# Designing a helical minibinder against succinate dehydrogenase assembly factor 2

A helical surface rich in alanine offers a binder little to grip. Its side chains are short, so a partner must come close to bury them, while also accommodating the polar and charged groups around them. This was the problem posed by a site on succinate dehydrogenase assembly factor 2 from an uncultured Litoreibacter species. All structures and outcomes described here were computed, and no binding was measured.

Target sequence: MREEPRHDEPRETRVRRLKLRSMRRGIKEMDLILGGFAAAGLDGLSDADLALYDEMLSENDHDMYAWASGQAAAPDRFAALMAHVVATGGALKR

Starting minibinder, 83 residues: MSALERRLRELERLVRILEAAVDASSDVGRLLRSSVRLLLNQVDSTEAEVEAAGAATPEMRRIFRAMRRRLRRMRRRLERAAQ

Modelled complex:
């Protein structure tokens, strides 16, 4: 189910694709957090962090929800990115 | 329970999540520094709203101070790691 990173994919195309992927999650809370972040936050990421975000979106939605809600620690390589996403996403907009 | 108290508890939870990420991350960089800056602004904004509403208690003020202290510590740690 996992796709390899595309080194030649234009940045603009990757951002648009990741915005769509962020809005279509299986858990409503993840829709809000990821969709909220993606709207304005993806353009601020480096190319390396965009690739990492792409990789993180391939993880299990249950696992990501546990990370975003604080029930479990995110894997080290995703920890900084997930914390950033949660802080800037939709969790504080209420 | 007030809406302001719920927002305070949510903010405290986010600070704890960010703290865990700072502690666990070997890749400390601009994302974590940006997140700390964002949450510091949110702490300041939320405290101002609570004070303007006349709802501030000594316990709430203690919690705001603690969150700010944790965020400042994280910021300094991240600055040292960037050297």
């Amino acid at each position: 189910m996992r796709e390899e990173p595309r080194h030649d994919e234009p940045r603009e195309t990757r951002v648009r694709r990741l915005k769509l992927r962020s809005m279509r999650r299986g858990i409503k809370e993840m829709d809000l957090i990821l969709g909220g972040f993606a709207a304005a936050g993806l353009d601020g990421l480096s190319d390396a962090d965009l690739a990492l975000y792409d990789e993180m979106l391939s993880e299990n939605d249950h696992d990501m929800y546990a990370w975003a809600s604080g029930q479990a620690a995110a894997p080290d390589r995703f920890a900084a990115l997930m914390a950033h996403v949660v802080a800037t996403g939709g969790a504080l907009k209420r | 329970m007030s809406a302001l108290e719920r927002r305070l508890r949510e903010l405290e939870r986010l600070v704890r999540i960010l703290e865990a990420a700072v502690d666990a991350s070997s890749d400390v960089g601009r994302l974590l520094r940006s997140s700390v800056r964002l949450l510091l602004n949110q702490v300041d904004s939320t405290e101002a709203e609570v004070e303007a509403a006349g709802a501030a208690t000594p316990e709430m003020r203690r919690i705001f101070r603690a969150m700010r202290r944790r965020l400042r510590r994280m910021r300094r740690r991240l600055e040292r790691a960037a050297q």

In the starting model, the binder's first helix placed L14 against target V86 and A91, I17 against G70 and A21 against A79, while R13 hydrogen-bonded to the backbone of target S69. Its second helix laid L31, L32, S35, L38 and L39 along the target's A80 to T88. Every mutation was made in the binder, and each mutant was built from and compared with the best design so far, called the template.

## The second helix and its surroundings

With L32V+L39F swapped in, the binder was predicted to bind more weakly. In the template, L32 had rested on target A80 and L39 on target A87. The mutant could not be placed reliably, so its contacts were unknown. Valine shortens the reach and suits a helix less well, while phenylalanine needs more room, and either could have spoiled the fit over these alanines.

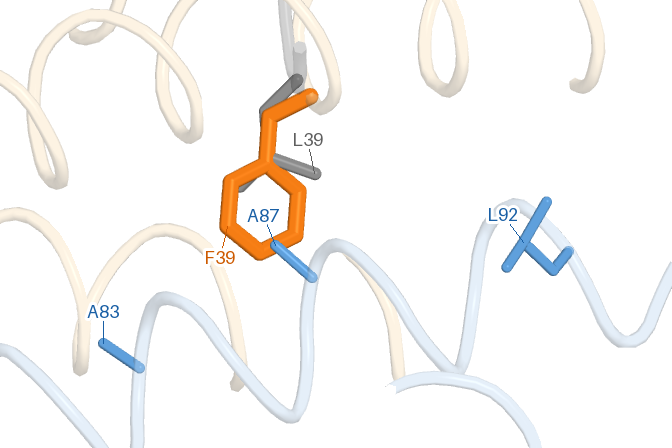
L39F near target A83, A87 and L92, with the old side chain gray, the new one orange and target residues blue. Here and below, any dashes link polar atoms that lie close in one sampled model; some don't hold up in repeat predictions, and the text doesn't count them.

S26K+Q42M was expected to weaken binding greatly. Neither the binder's loop residue S26 nor its second-helix Q42 had made a lasting contact with the target, and the mutant settled into no dependable arrangement. The contacts did not explain this loss.

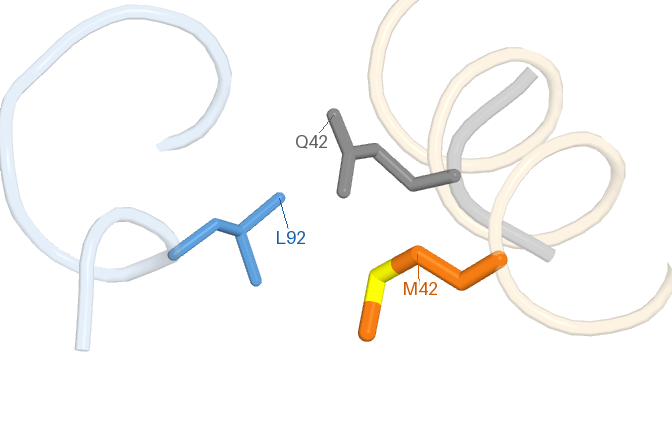
Q42M near target L92, with the mutant superposed on the template's pose.

For R13E+S34Y, predicted binding moved downward. The binder's R13 had hydrogen-bonded to the backbone of target S69, whereas S34 only grazed target H84. No trustworthy complex emerged. Glutamate cannot donate a hydrogen bond to a backbone carbonyl as arginine can, although the added bulk of tyrosine may also have contributed.

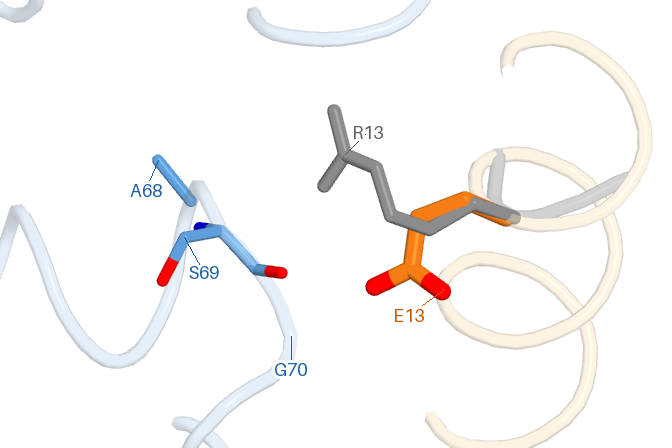
R13E beside target A68, S69 and G70, with the mutant superposed on the template's pose.

S35A, applied to the template, yielded a far looser binder in prediction. The serine, in the middle of the second helix, had hydrogen-bonded to target H84, and without it the binder's position became uncertain. Since alanine removes only the hydroxyl and generally favors helices, the missing hydrogen bond was the likeliest cause.

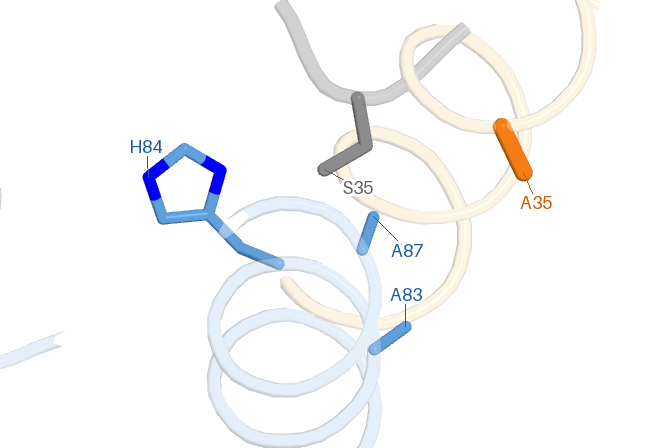
S35A near target A83, H84 and A87, with the mutant superposed on the template's pose.

## The first helix, the loop and the target's C terminus

The mutant L14E+S25P showed a gain in computed affinity and became the template. The binder's L14 had lain against target V86 and A91. Glutamate kept the V86 contact and formed a salt bridge with R94, the target's last residue, plausibly because its short hydrocarbon stem and charged tip suited this boundary between apolar and basic surface. In the binder's loop, S25 had brushed target A80, and proline instead brushed D76. Binder R7 and L11 also came to rest on target R94, and L38 reached target A91. The gain could not be assigned to either mutation alone.

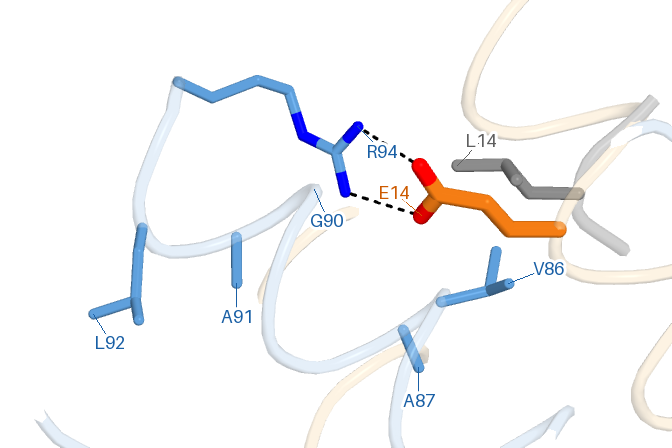
L14E among target V86, A87, G90, A91, L92 and R94.

Swapping in E14L+L18W left a much weaker predicted binder, with no well-defined placement. Restoring leucine removed the charge that had paired with target R94. Tryptophan, meanwhile, put a large ring system where the binder's L18 had met target A83, and may have held the helices apart.

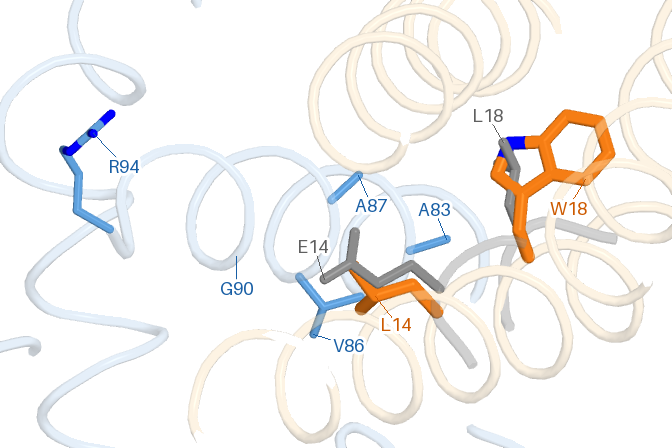
E14L+L18W near target A83, V86, A87, G90 and R94.

P25A was expected to impair binding severely. The proline had made only glancing contact with target D76, yet the alanine mutant could not be docked with any certainty. So slight a contact hardly accounted for the loss. Proline restricts the backbone, and it may have held the loop between the binder's helices in a useful shape.

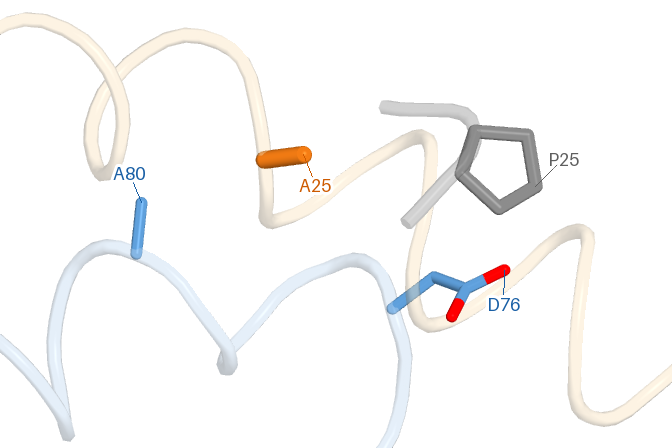
P25A near target D76 and A80, with the mutant superposed on the template's pose.

With E10R+L39M, the predicted direction was steeply downward. The binder's E10 had formed a salt bridge with target R94, and L39 had covered target A87. The mutant's contacts could not be established, but arginine would have replaced an attraction with a likely repulsion. The more flexible methionine may have added to the cost.

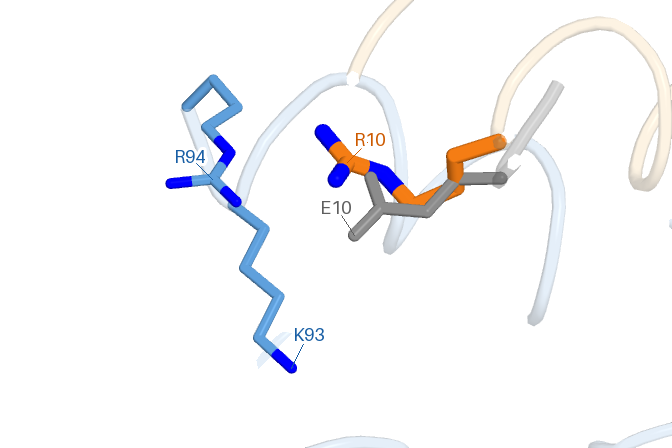
E10R beside target K93 and R94.

E14M+L38R produced a much looser binder in the modelling, again without a reliable complex. Methionine might have preserved binder E14's contact with target V86, but could not pair with R94. Arginine brought a charge to the spot where binder L38 had covered target A87, T88 and A91, a patch with no acid to compensate it.

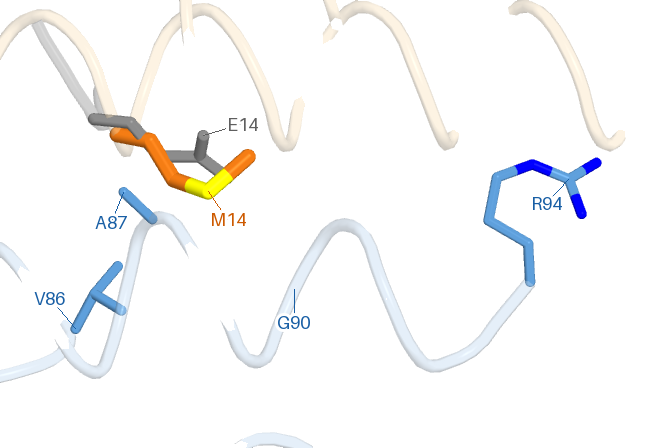
E14M near target V86, A87, G90 and R94.

The mutant R7P+P25V suffered a large loss of predicted affinity, and its position on the target was unresolved. The binder's R7 had lain against target R94, and proline there would be expected to disturb the first helix. Valine also displaced the loop proline beside target D76, which was consistent with the P25A result without separating the two effects.

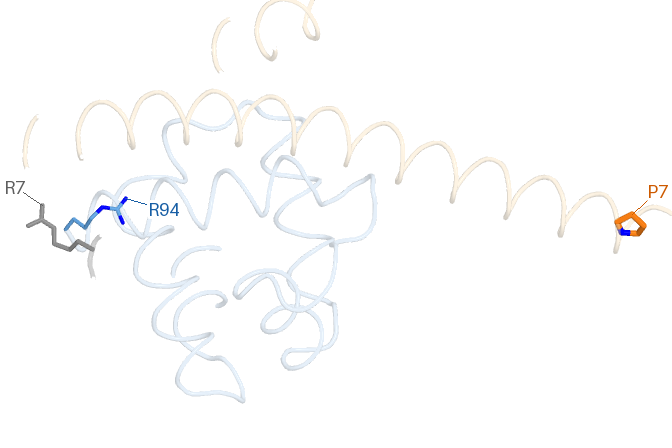
R7P near target R94, with the mutant superposed on the template's pose.

With L4F swapped in, the binder was predicted to be far stronger, and this mutant became the template. Position 4 lay near the start of the first helix, and neither leucine nor phenylalanine made a persistent contact with the target. The contacts therefore offered no explanation, although an effect on the binder's own packing was conceivable.

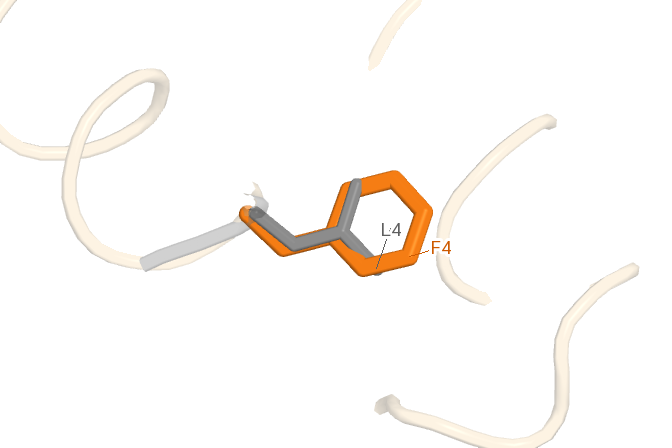
L4F, with no target residue close enough to be drawn.

## The surface around target A80, A83 and H84

L32N+S35R was expected to reduce binding sharply. Asparagine put a polar amide where binder L32 had covered target A80, and arginine replaced the small serine that had bonded to target H84. No credible complex was obtained. Arginine can donate hydrogen bonds, but it was probably too long to reproduce the serine's geometry.

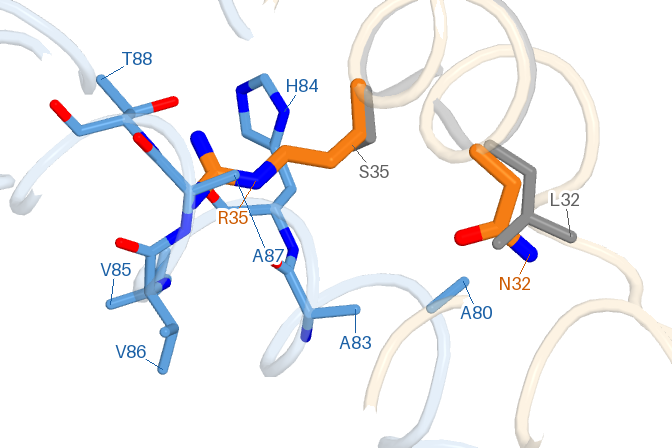
L32N+S35R against target A80 and A83 through T88, with the mutant superposed on the template's pose.

For L11Q+L32K, computed binding fell a long way. The binder's L11 had leaned on target R94 and L32 on target A80. Both leucines gave way to polar side chains, and the mutant found no settled position. Valine, asparagine and lysine at position 32 had now all accompanied losses, suggesting a preference for leucine, though each came with a second mutation.

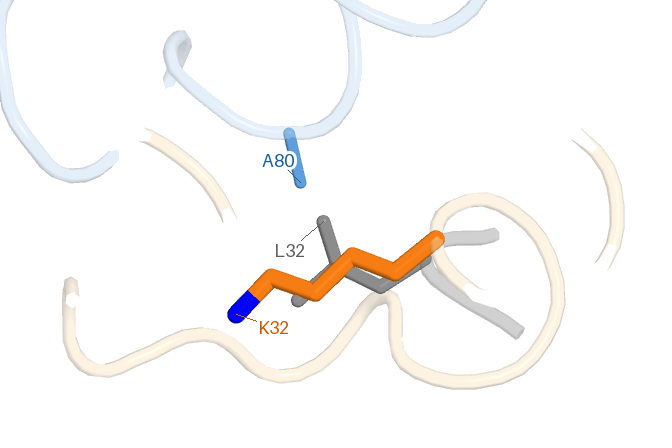
L32K beside target A80.

L18A+V28G, applied to the template, yielded a tighter predicted binder and was carried forward. The binder's L18 had pressed on target A83, which alanine only just reached. Position 28, in the loop, had no regular target contact as either valine or glycine, and binder L11 no longer packed against target R94. The gain thus came with less contact at these positions. A smaller residue at 18 may have eased the approach, in keeping with the loss for the mutant carrying L18W, or glycine may have relaxed the loop.

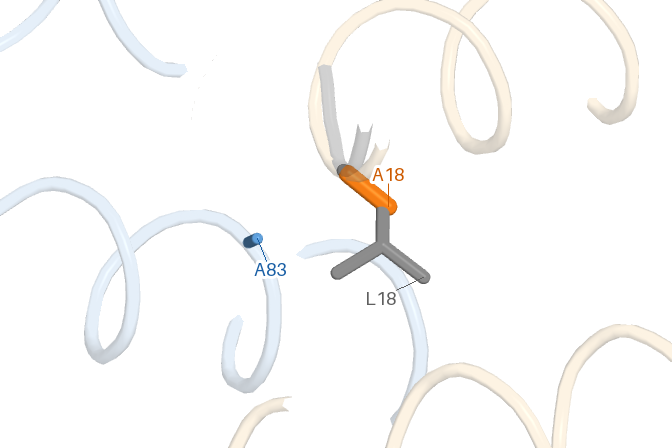
L18A facing target A83.

## The rim of the interface

The mutant Q42K showed a loss in modelled affinity. In the current template, the binder's Q42 lay against target A91 and hydrogen-bonded to R94. Lysine bonded instead to the backbone of target A87. Binder I17 gained a contact with target A68, but the E14 salt bridge to R94 was lost, along with L38's contact with A91 and the hydrogen bond that R13 by now made to the backbone of A68. A positive charge near the target's basic tail may have unsettled these interactions.

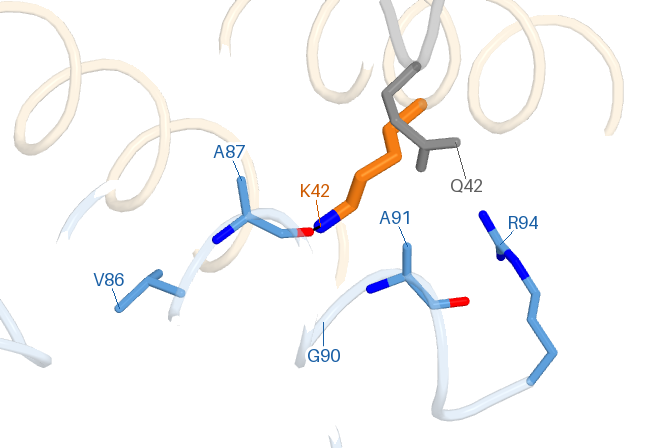
Q42K among target V86, A87, G90, A91 and R94.

Swapping in L31P+L32N gave a far weaker binder in prediction, and one that could not be positioned reliably. The binder's L31 had nestled among target D49, L81 and H84, with L32 alongside on A80. Proline probably distorted the early part of the second helix, while asparagine offered poor cover for an alanine methyl group.

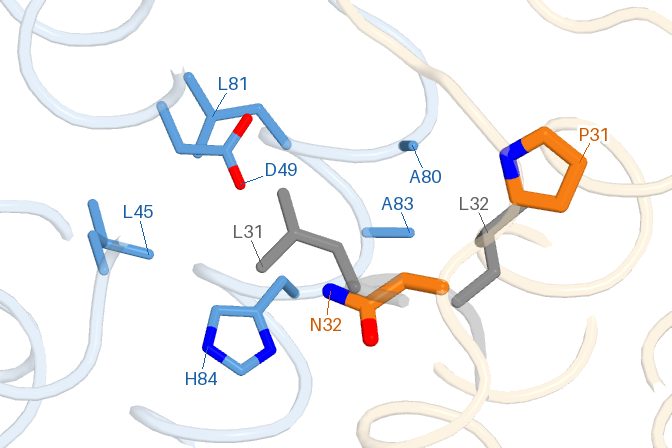
L31P+L32N near target L45, D49, A80, L81, A83 and H84, with the mutant superposed on the template's pose.

R13A was expected to weaken binding. The binder's arginine had hydrogen-bonded to the backbone of target A68 and rested on S69, whereas alanine kept no regular contact. Binder L38 also lost its hold on target A87 and A91. Together with the earlier mutant carrying R13E, this suggested that a long hydrogen-bond donor here helped to seat the whole binder.

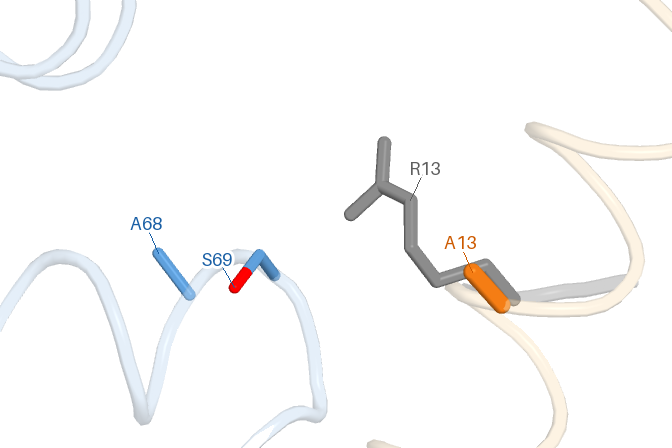
R13A beside target A68 and S69.

With E10W+L11D, predicted binding dropped heavily. The binder's E10, by now paired with target K93, became a tryptophan that lay against the lysine but could not form a salt bridge. L11 had only skimmed target R94, and aspartate made no stable contact despite its complementary charge. The binder also lost the interactions of R13 with the target's A68 backbone, E14 with R94 and L38 with A87. An acid near the tail apparently had to be well placed to be useful.

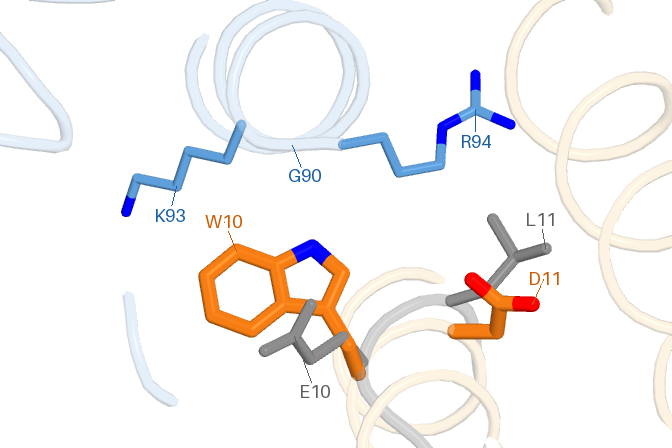
E10W+L11D near target G90, K93 and R94.

L31Y yielded a much looser binder by prediction. Like the leucine, tyrosine touched target D49 and H84, but it reached L45 in place of L81, and the bond from binder R13 to the target's A68 backbone disappeared. The larger ring probably fitted this recess poorly and shifted the binder.

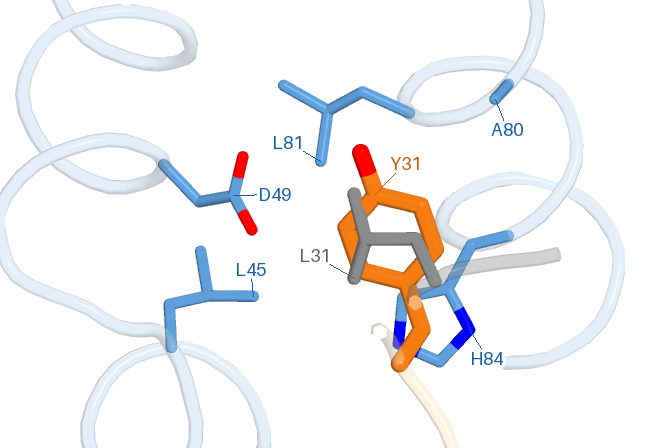
L31Y among target L45, D49, A80, L81 and H84.

## What the target asks of a binder

The best design overall carried L4F+L14E+L18A+S25P+V28G. It was predicted to bind far more strongly than the starting design, with a confidently modelled interface.

Final sequence: MSAFERRLRELEREVRIAEAAVDAPSDGGRLLRSSVRLLLNQVDSTEAEVEAAGAATPEMRRIFRAMRRRLRRMRRRLERAAQ

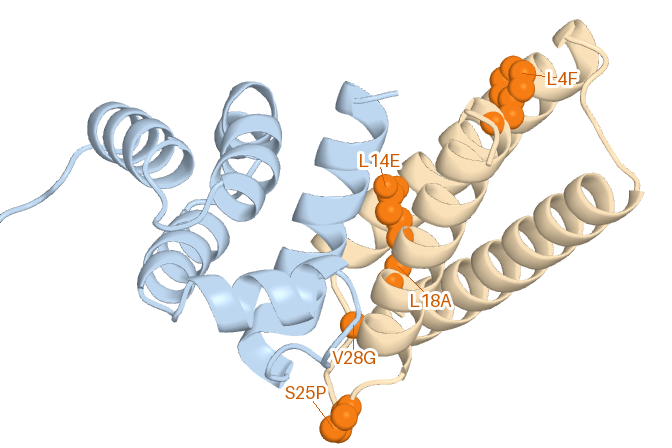
The final complex, with the target pale blue, the binder pale orange and side chains that differ from the start shown as orange spheres.

At the center of the site, the predictions favored aliphatic side chains around one small hydrogen-bonding residue. Binder L31 met target D49, L81 and H84, L32 covered A80, and L38 and L39 covered A87, with L38 extending to T88 and A91. Among them, binder S35 bonded to target H84. Single mutations supported L31 and S35, whereas the case for the other leucines rested on paired changes. Binder I17, against target G70, A83 and V86, and A21, against A79, completed the apolar face but were never varied.

At the rim, the predictions favored acids at binder positions 10 and 14, facing target K93 and R94, a neutral glutamine at 42 beside R94, and arginine at 13 for the target's A68 backbone. They also favored proline at 25 and phenylalanine at 4, probably for indirect reasons, and alanine at 18 together with glycine at 28. The changes they argued against were aromatic bulk at 31 and possibly 18, polar or charged replacements for the central leucines, proline within the helices, added positive charge near the target's tail, and loss of the hydroxyl at 35.